Substitutions in an antibody Fv against a bacterial cytoplasmic protein

The surface this antibody Fv covers is a helical patch and its adjoining loops on a bacterial cytoplasmic protein, where hydrophobic side chains lie among charged ones. All structures and outcomes here are computed, and none is measured in an experiment.

Target sequence: MEKKILFYGMTKEKMCFNHILLNALDLSEAGFEVKIIFEGGSVTLVENFEKENTGPYKKVKEKGLIAGICFACSKALGVLEANEKSGLPLLNDMMGHAGIKKYAEEGYEIISM

Starting Fv: VH: QVQLQQSGPRLVRPSQTLSLTCAISGDSDPSDVYIYSWIRQSPSRGLEWLGQTNNLGDKYNKYAVSVESRITVNPDTSRNQFTLQLNSVTPEDTALYYCARESVFSPGIGAFQYWGQGTLVTVSS VL: QSALTQPASVSGSPGQSITISCTGTSSDVGRGYLVHWYQQHPDKAPKVLLYENSNRASGVSSRFSGSKSGNTASLTISGLQAEDQADYHCQSYASSSYYVFGGGTKLTVL

In silico complex, binder last:
């Protein structure tokens, strides 16, 4: 049974979110199955990460670790069209928001930051 | 119960500014985020979304591409209302105008759960 | 151009079932964006009927149901009644338009 981690990223602080990205890479290299969701205020970080296209974000995206971005929060915070341009999935499975139910059922440990 | 009540002039001359107000009354959940939109309806175009604001501020306003150069939607939280301004109108802007509200944290985001009564605006000389 | 296509009109007799289609593209309905339905009686504002493809709004009869498959959403009205005579609109999100409506379907109950 593989170790499975979901980072449910809530923080809008870029420095703090970079720690999520670093942990995702570290755990992935250690053989964990890792996924990241951009939720809440963190949906506003994606446009900046895409424009910079450097550091841990670039590596995380290239490794396919990002499950997606919350649709409802992207819409509410005015970044929906920018987040669509990222090519990442816009998740709406929980009343238009990105939920954790699928990951909990698949045995992921959920880390919310 | 939530009610949206519209007001504003029904006749506007070409090249002038169309201005409408939507007043909100009834229960609102202070823990929610509400998106306020203007939508118009005409026989030739059907229902057409024009733009939105929300109760987090006008920083998150969005406008339809077709009108984005002419439209402003402003919240007025002190009066619990929001306004539409559509500049430089032409007869093609003649339509039935509605205000509408949706909730971010209630079921059905993206759906307009509450609508105003509608204001028929005629653009004519 | 509208991204959502509805039939202009549909008719049925009391007690029958009818279905109204709402067809988008792989960039909207087919991408997994949710579809909402509105009922509009003459001289009235639209009223939300179904949201998120199939969930009935408060007070909406179980005779109304919705589904989505591929690029097409469907509204089904069973046990058709005279008061169901109205216009029906579908609506979704589309990436370049934010909100997109269907052209509307006029339902006549004979």
């Amino acid at each position: 049974m593989e170790k499975k981690i979901l980072f449910y990223g809530m923080t809008k602080e870029k420095m703090c979110f970079n720690h999520i990205l670093l942990n995702a890479l570290d755990l992935s290299e250690a053989g964990f199955e890792v996924k990241i969701i951009f939720e809440g205020g963190s949906v506003t970080l994606v446009e900046n990460f895409e424009k910079e296209n450097t550091g841990p974000y670039k590596k995380v995206k290239e490794k396919g670790l990002i499950a997606g971005i919350c649709f409802a929060c992207s819409k509410a915070l005015g970044v929906l069209e920018a987040n669509e341009k990222s090519g990442l999935p816009l998740l709406n499975d929980m009343m238009g928001h990105a939920g954790i139910k699928k990951y909990a059922e698949e045995g992921y440990e959920i880390i919310s930051m | 119960q939530v009610q949206l009540q519209q007001s504003g002039p029904r006749l506007v001359r070409p090249s002038q500014t169309l201005s409408l107000t939507c007043a909100i009354s009834g229960d609102s959940d202070p823990s929610d985020v509400y998106i306020y939109s203007w939508i118009r309806q005409s026989p030739s175009r059907g229902l057409e979304w024009l733009g939105q604001t929300n109760n987090l501020g006008d920083k998150y306003n969005k406008y339809a591409v077709s009108v984005e150069s002419r439209i402003t939607v402003n919240p007025d939280t002190s009066r619990n209302q929001f306004t539409l301004q559509l500049n430089s109108v032409t007869p093609e802007d003649t339509a039935l105008y509605y205000c509408a509200r949706e909730s971010v944290f209630s079921p059905g985001i993206g759906a307009f759960q509450y609508w105003g009564q509608g204001t028929l605006v005629t653009v004519s000389s | 151009q509208s991204a959502l296509t509805q039939p202009a009109s549909v008719s049925g007799s009391p007690g029958q079932s009818i279905t109204i289609s709402c067809t988008g593209t792989s960039s909207d309905v087919g991408r997994g964006y949710l579809v909402h339905w509105y009922q509009q009686h003459p001289d009235k504002a639209p009223k939300v009927l179904l949201y998120e493809n199939s969930n009935r709004a408060s007070g909406v009869s179980s005779r109304f149901s919705g589904s989505k498959s591929g690029n097409t959403a469907s509204l089904t009205i069973s046990g058709l009644q005279a008061e169901d005579q109205a216009d029906y609109h579908c609506q979704s999100y589309a990436s370049s338009s934010y909100y997109v409506f269907g052209g509307g379907t006029k339902l006549t109950v004979l």

Binder residues carry H: for the heavy chain or L: for the light chain, and target residues have no prefix. Numbering runs sequentially along each chain and follows no antibody scheme. Each mutant is made from and compared with the baseline, the best design so far.

1. Q: What does H:E102D in CDR-H3 do? A: It is predicted to impair binding. H:E102 forms a salt bridge with target K75, whereas the mutant cannot be placed reliably. Aspartate keeps the charge but is one methylene shorter, so it may fail to reach the lysine.

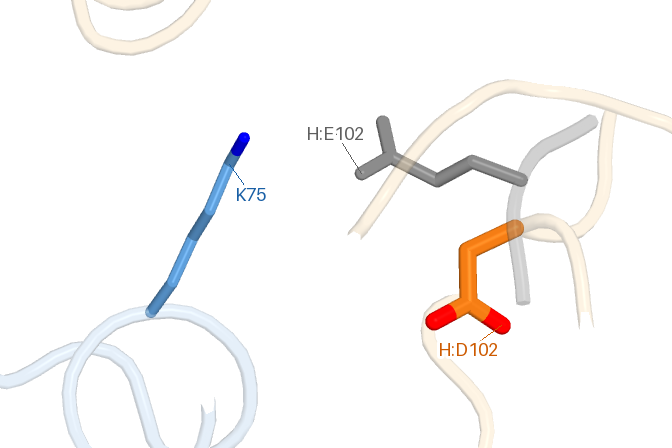
H:E102D beside target K75, with the old side chain in gray, the new one in orange and the target in blue. Here and below, any dashes link polar atoms that lie close in one sampled model; the text goes by what most predictions agree on, which may be fewer bonds.

2. Q: How does L:L34N in CDR-L1 fare? A: It comes out ahead in the prediction and becomes the baseline. Leucine and asparagine both only graze target N92, while elsewhere L:Y98 gains contact with L80. A polar amide may suit this edge of the interface better than a hydrophobic side chain, though the local contacts do not explain the gain.

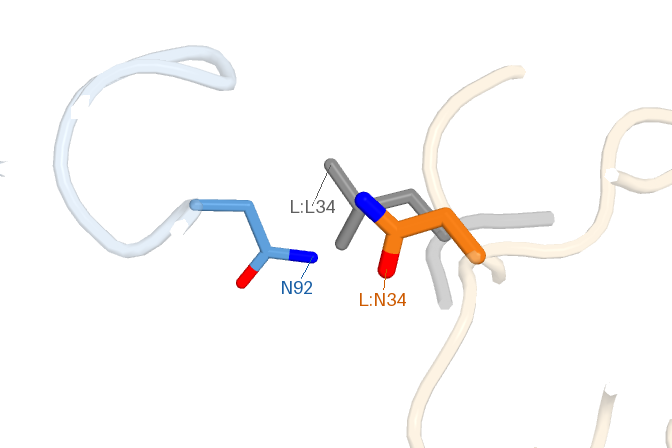
L:L34N with target N92.

3. Q: What follows from H:F105T in CDR-H3? A: The calculation strongly disfavors it. H:F105 rests against target H97, and with threonine there is no dependable bound arrangement to inspect. A small branched side chain probably cannot replace the broad face that phenylalanine offers the histidine ring.

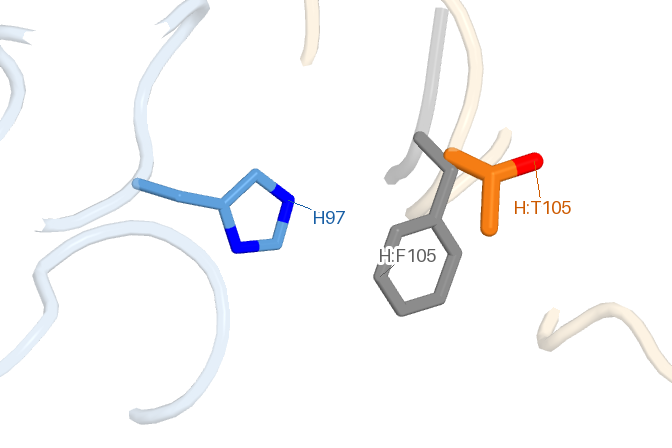
H:F105T with target H97.

4. Q: How does the CDR-L1 pair L:R31W/L:Y33Q compare with the baseline? A: It is predicted to bind far worse. L:R31 makes a salt bridge with target E84, while L:Y33 hydrogen-bonds to that glutamate and lies against F71 and L90. The mutant's placement is uncertain. Losing both the positive charge and the phenol ring plausibly undermines this patch, but the two effects cannot be separated here.

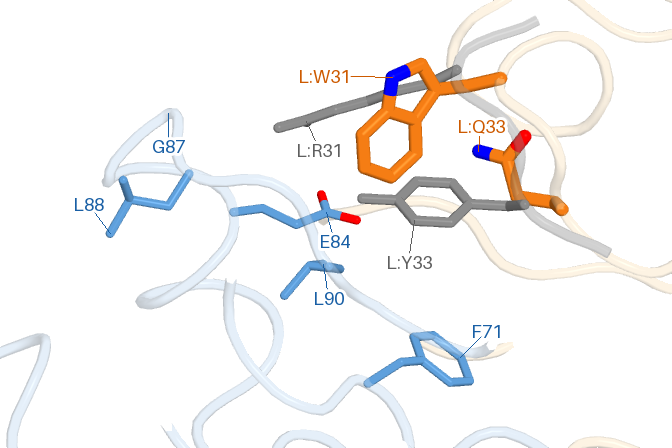
L:R31W/L:Y33Q with target F71, E84, G87, L88 and L90.

5. Q: What is the effect of L:S27R, also in CDR-L1? A: The prediction is essentially unchanged, and the baseline keeps serine. L:S27 only brushes target E84, and arginine finds no lasting partner. A positive charge near an acidic residue does not guarantee a salt bridge.

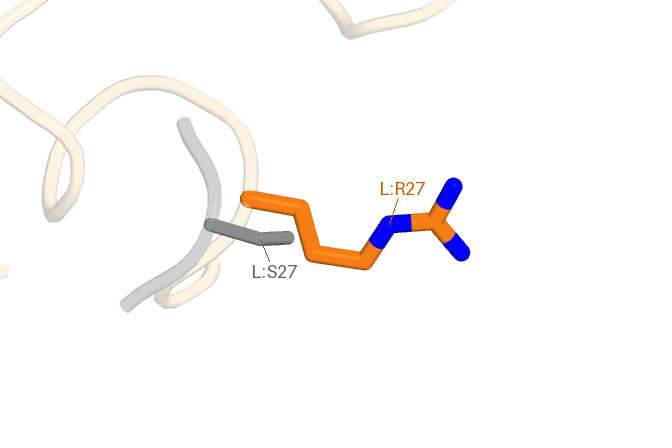
L:S27R, with no target residue close enough to be drawn.

6. Q: What happens with H:G108D in CDR-H3? A: It is strongly favored by the calculation and is carried forward. Neither residue holds a steady contact with the target, but the surrounding interface rearranges. H:Q52 gains a hydrogen bond to the backbone of target K75, L:Y93 also bonds to K75, and L:Y51 meets M95. Meanwhile H:P107 leaves M95, and H:I109 leaves A72 and K75. The benefit appears indirect: aspartate is less flexible than glycine and may settle the loop into a different shape.

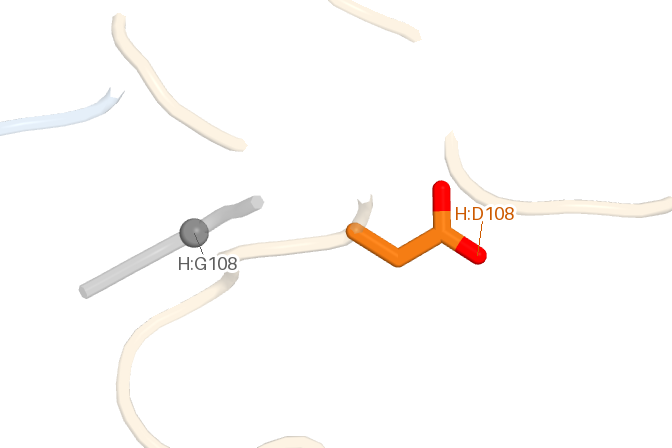
H:G108D, with the old binder laid onto the new pose and no target residue near enough to be drawn.

7. Q: Where does L:S95A/L:Y99F in CDR-L3 stand? A: This mutant comes out behind in the prediction. Each substitution removes a hydroxyl. L:S95 touches target E81 and hydrogen-bonds to E84, whereas alanine only skims them. L:F99 keeps the tyrosine's contact with K75 and adds L80. Elsewhere, L:Y93 and L:Y98 lose hold of K75, although new contacts include a salt bridge from H:K62 to E81. The lost serine bond is a plausible cost, but neither substitution is tested alone.

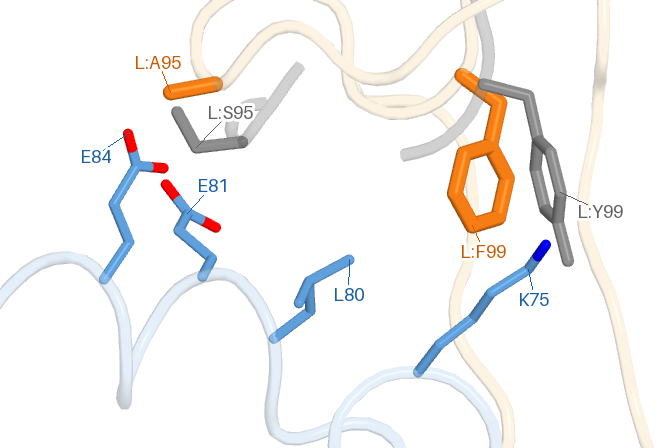
L:S95A/L:Y99F with target K75, L80, E81 and E84.

8. Q: What does L:E52L/L:Y98D, spanning CDR-L2 and CDR-L3, do? A: It is predicted to impair binding severely. L:L52 touches target M95 just as the glutamate does. L:Y98, however, lies against K75, G78 and L80 and hydrogen-bonds to the backbone of G78, V79 and L80, and aspartate keeps none of this. L:S95 also loses E81 and E84. The tyrosine's removal looks the likelier cause, perhaps worsened by placing an acid near E81, though L:E52L may contribute.

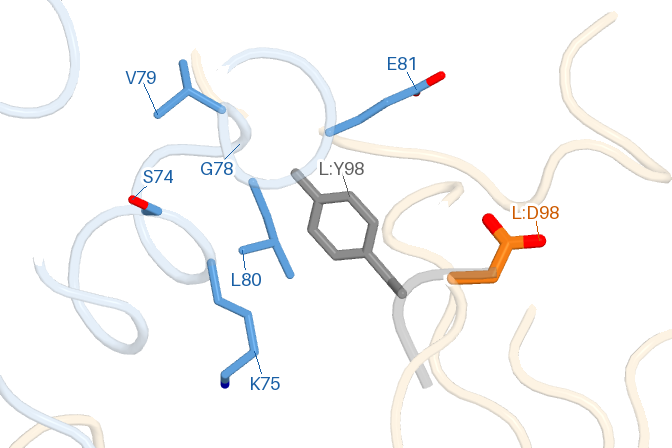
L:Y98D with target S74, K75, G78, V79, L80 and E81.

9. Q: How does L:Y33T in CDR-L1 fare? A: It is predicted to bind worse. Tyrosine contacts target F71, E84 and L90 and hydrogen-bonds to E84, while threonine merely grazes N92. L:Y51 also loses M95. Threonine retains a hydroxyl but apparently lacks the reach and ring surface to span this mixed patch, which also fits the result for L:R31W/L:Y33Q.

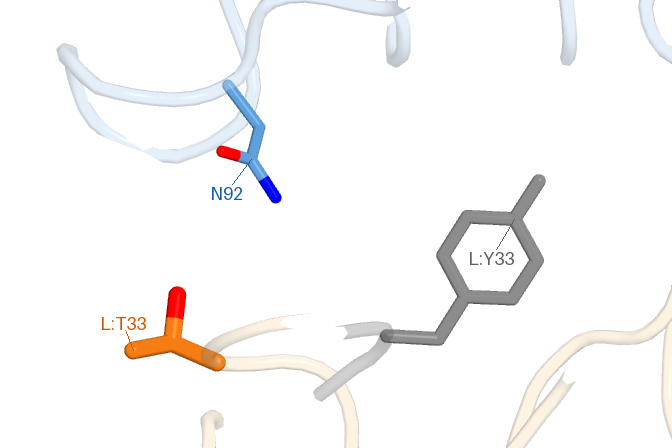
L:Y33T with target N92, the old binder laid onto the new pose.

10. Q: What comes of H:G110D/L:A94G, in CDR-H3 and CDR-L3? A: The pair is predicted to improve binding, and both substitutions join the baseline. Neither original residue contacts the target consistently. H:D110 now lies against target M95, L:G94 lightly touches L80 and E84, and a hydrogen bond to K75 passes from L:Y93 to L:Y99. Added cover for M95 may help, as may a more flexible CDR-L3, but the credit cannot be divided.

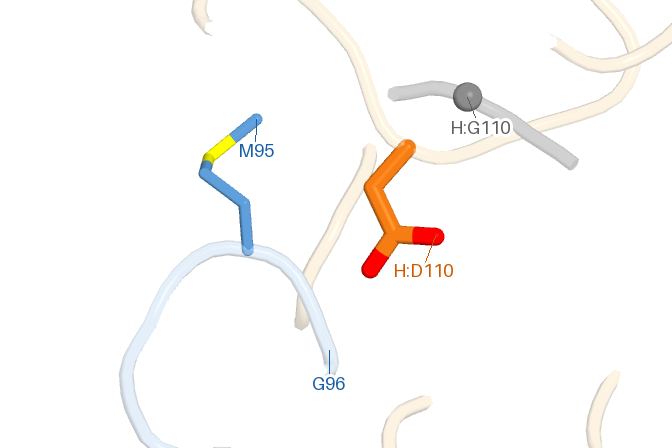
H:G110D with target M95 and G96.

11. Q: How does the calculation treat H:Y60K in CDR-H2? A: It disfavors the substitution. Both side chains sit against target L77, so the contacts offer no clear explanation. A flat aromatic ring may simply cover leucine better than a flexible, charged chain does.

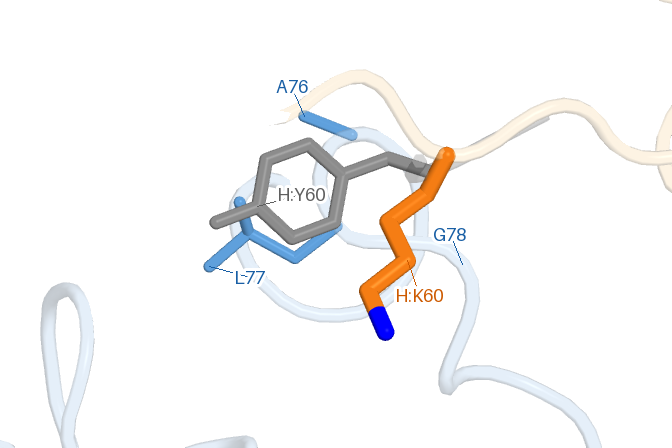
H:Y60K with target A76, L77 and G78.

12. Q: What happens when H:D108G returns glycine to this CDR-H3 position? A: The mutant comes out behind in the prediction, so aspartate stays. Either residue has only marginal contact with target M95. With glycine, however, H:D110 and L:Y51 lose M95, and L:E52 loses its hydrogen bond to the G96 backbone. This supports the inference that H:D108 organizes contacts made by other residues.

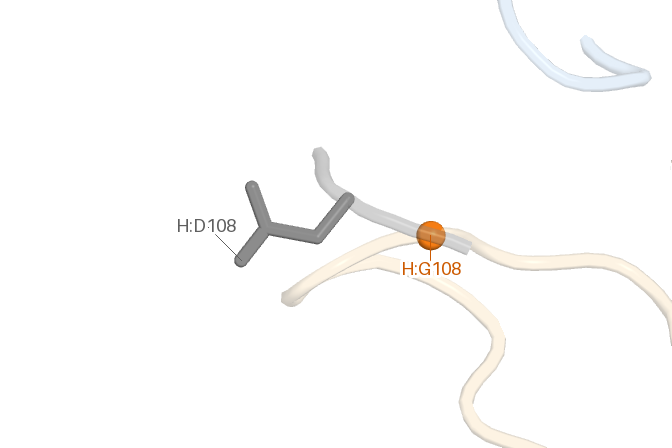
H:D108G, with the old binder overlaid on the new pose and no target residue close enough to show.

13. Q: What is the result of L:Y51F/L:Y99W, in the framework and CDR-L3? A: Binding is predicted to be worse. L:F51 keeps the contact with target M95. L:W99 touches F71, K75 and L80 but lacks the tyrosine's hydrogen bond to K75. Around that lysine, H:Q52 and L:Y93 lose contacts while H:I35 gains one and H:D110 forms a salt bridge. The larger ring may disturb its neighbors, although an effect of L:Y51F cannot be excluded.

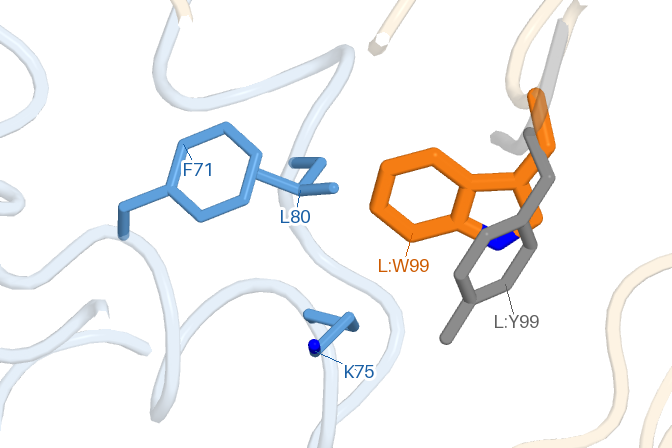
L:Y99W with target F71, K75 and L80.

14. Q: What does L:Y99A do at the same CDR-L3 position? A: It comes out about level in the prediction, and the baseline retains tyrosine. Alanine gives up both the packing and the hydrogen bond with target K75. Those contacts appear dispensable, perhaps because other binder residues already surround the lysine. The earlier pairs containing L:Y99F and L:Y99W may therefore suffer from the replacement ring or the accompanying substitution more than from losing tyrosine.

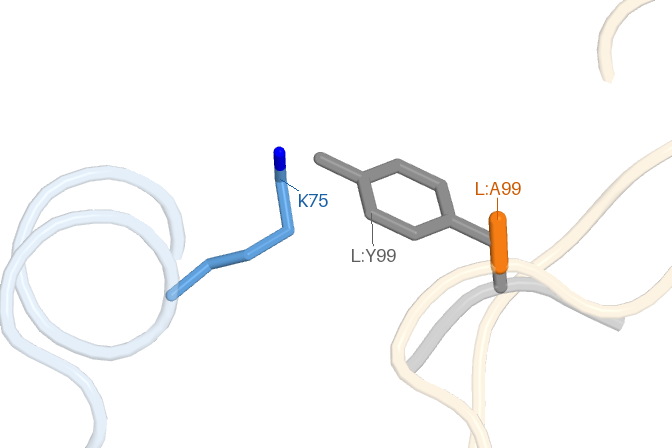
L:Y99A with target K75.

15. Q: How does L:Y93M in CDR-L3 compare? A: It falls far behind in the prediction. Methionine touches target F71 and K75 as tyrosine does, but H:K62 loses G78, and both H:D110 and L:Y51 lose M95. Losses across both chains suggest that the tyrosine's shape helps set how the whole Fv sits on the target.

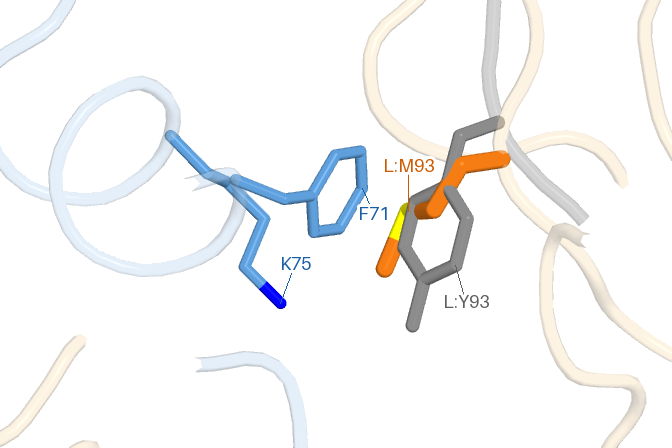
L:Y93M with target F71 and K75.

16. Q: What is the effect of L:R31H in CDR-L1? A: It is disfavored by the calculation. In this baseline arginine only skims target E84, L88 and L90, whereas histidine settles against E84, as does L:S95. These added contacts do not account for the outcome. One possibility is that mostly neutral histidine gives up arginine's longer-range attraction to the glutamate.

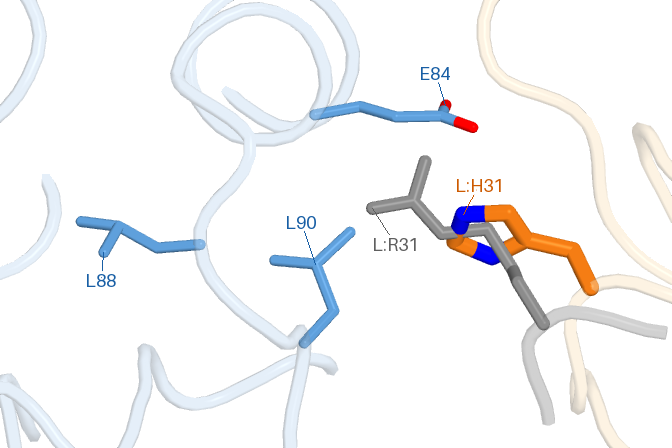
L:R31H with target E84, L88 and L90.

17. Q: What does L:Y93W in CDR-L3 do? A: It is predicted to impair binding. Tryptophan keeps the contacts with target F71 and K75 and adds L80, but L:Y99 loses its hydrogen bond to K75 and H:K62 again loses G78. The penalty is smaller than with methionine, suggesting that an aromatic ring helps here and that tyrosine's size fits best of the three.

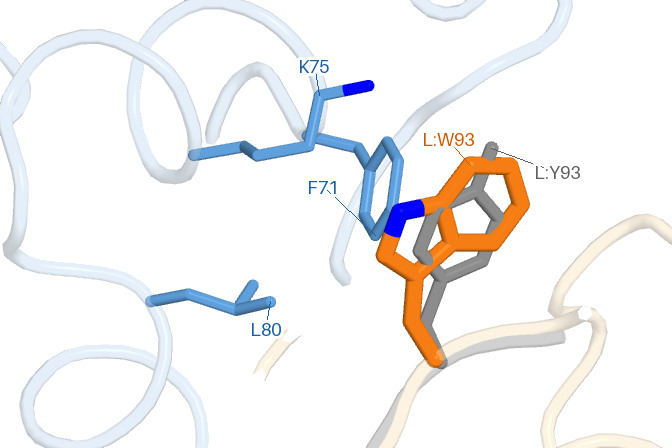
L:Y93W with target F71, K75 and L80.

The best design overall is mutant 10, which carries H:G108D/H:G110D/L:L34N/L:A94G. It is predicted to bind far better than the starting Fv, and its interface is modelled with confidence.

Final Fv: VH: QVQLQQSGPRLVRPSQTLSLTCAISGDSDPSDVYIYSWIRQSPSRGLEWLGQTNNLGDKYNKYAVSVESRITVNPDTSRNQFTLQLNSVTPEDTALYYCARESVFSPDIDAFQYWGQGTLVTVSS VL: QSALTQPASVSGSPGQSITISCTGTSSDVGRGYNVHWYQQHPDKAPKVLLYENSNRASGVSSRFSGSKSGNTASLTISGLQAEDQADYHCQSYGSSSYYVFGGGTKLTVL

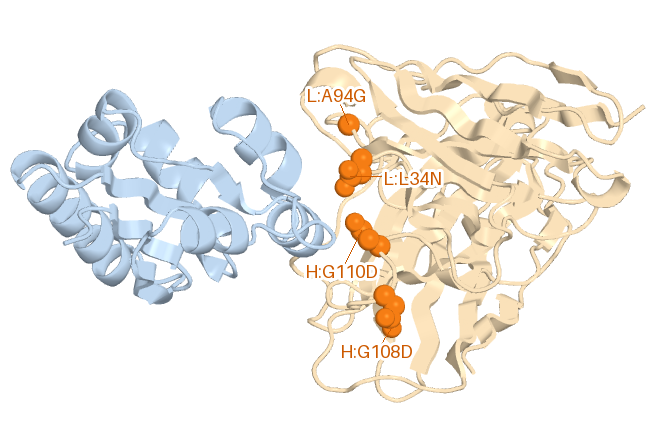
The whole final complex, with the target in pale blue, the binder in pale orange and the side chains that differ from the start as orange spheres.

On this target, the predictions favor aromatic side chains spread across the site: L:Y93 against F71 and K75, L:Y33 across F71, E84 and L90, H:Y60 on L77, and H:F105 on H97. L:Y98 along the G78 to L80 backbone probably belongs with them, though its evidence comes from a paired substitution. Among charged residues, they favor glutamate at H:102, long enough to reach K75, and arginine at L:31 near E84.

Toward the target loop bearing N92 and M95, the calculation prefers asparagine at L:34 and aspartate at H:108, although neither makes much direct contact. It also favors aspartate at H:110, against M95, when combined with glycine at L:94.

The predictions argue against shortening H:E102, replacing the main aromatics with small or flexible side chains, enlarging L:Y93 to tryptophan, or restoring glycine at H:108. Arginine at L:27 and alanine at L:99 are tolerated but bring no predicted gain.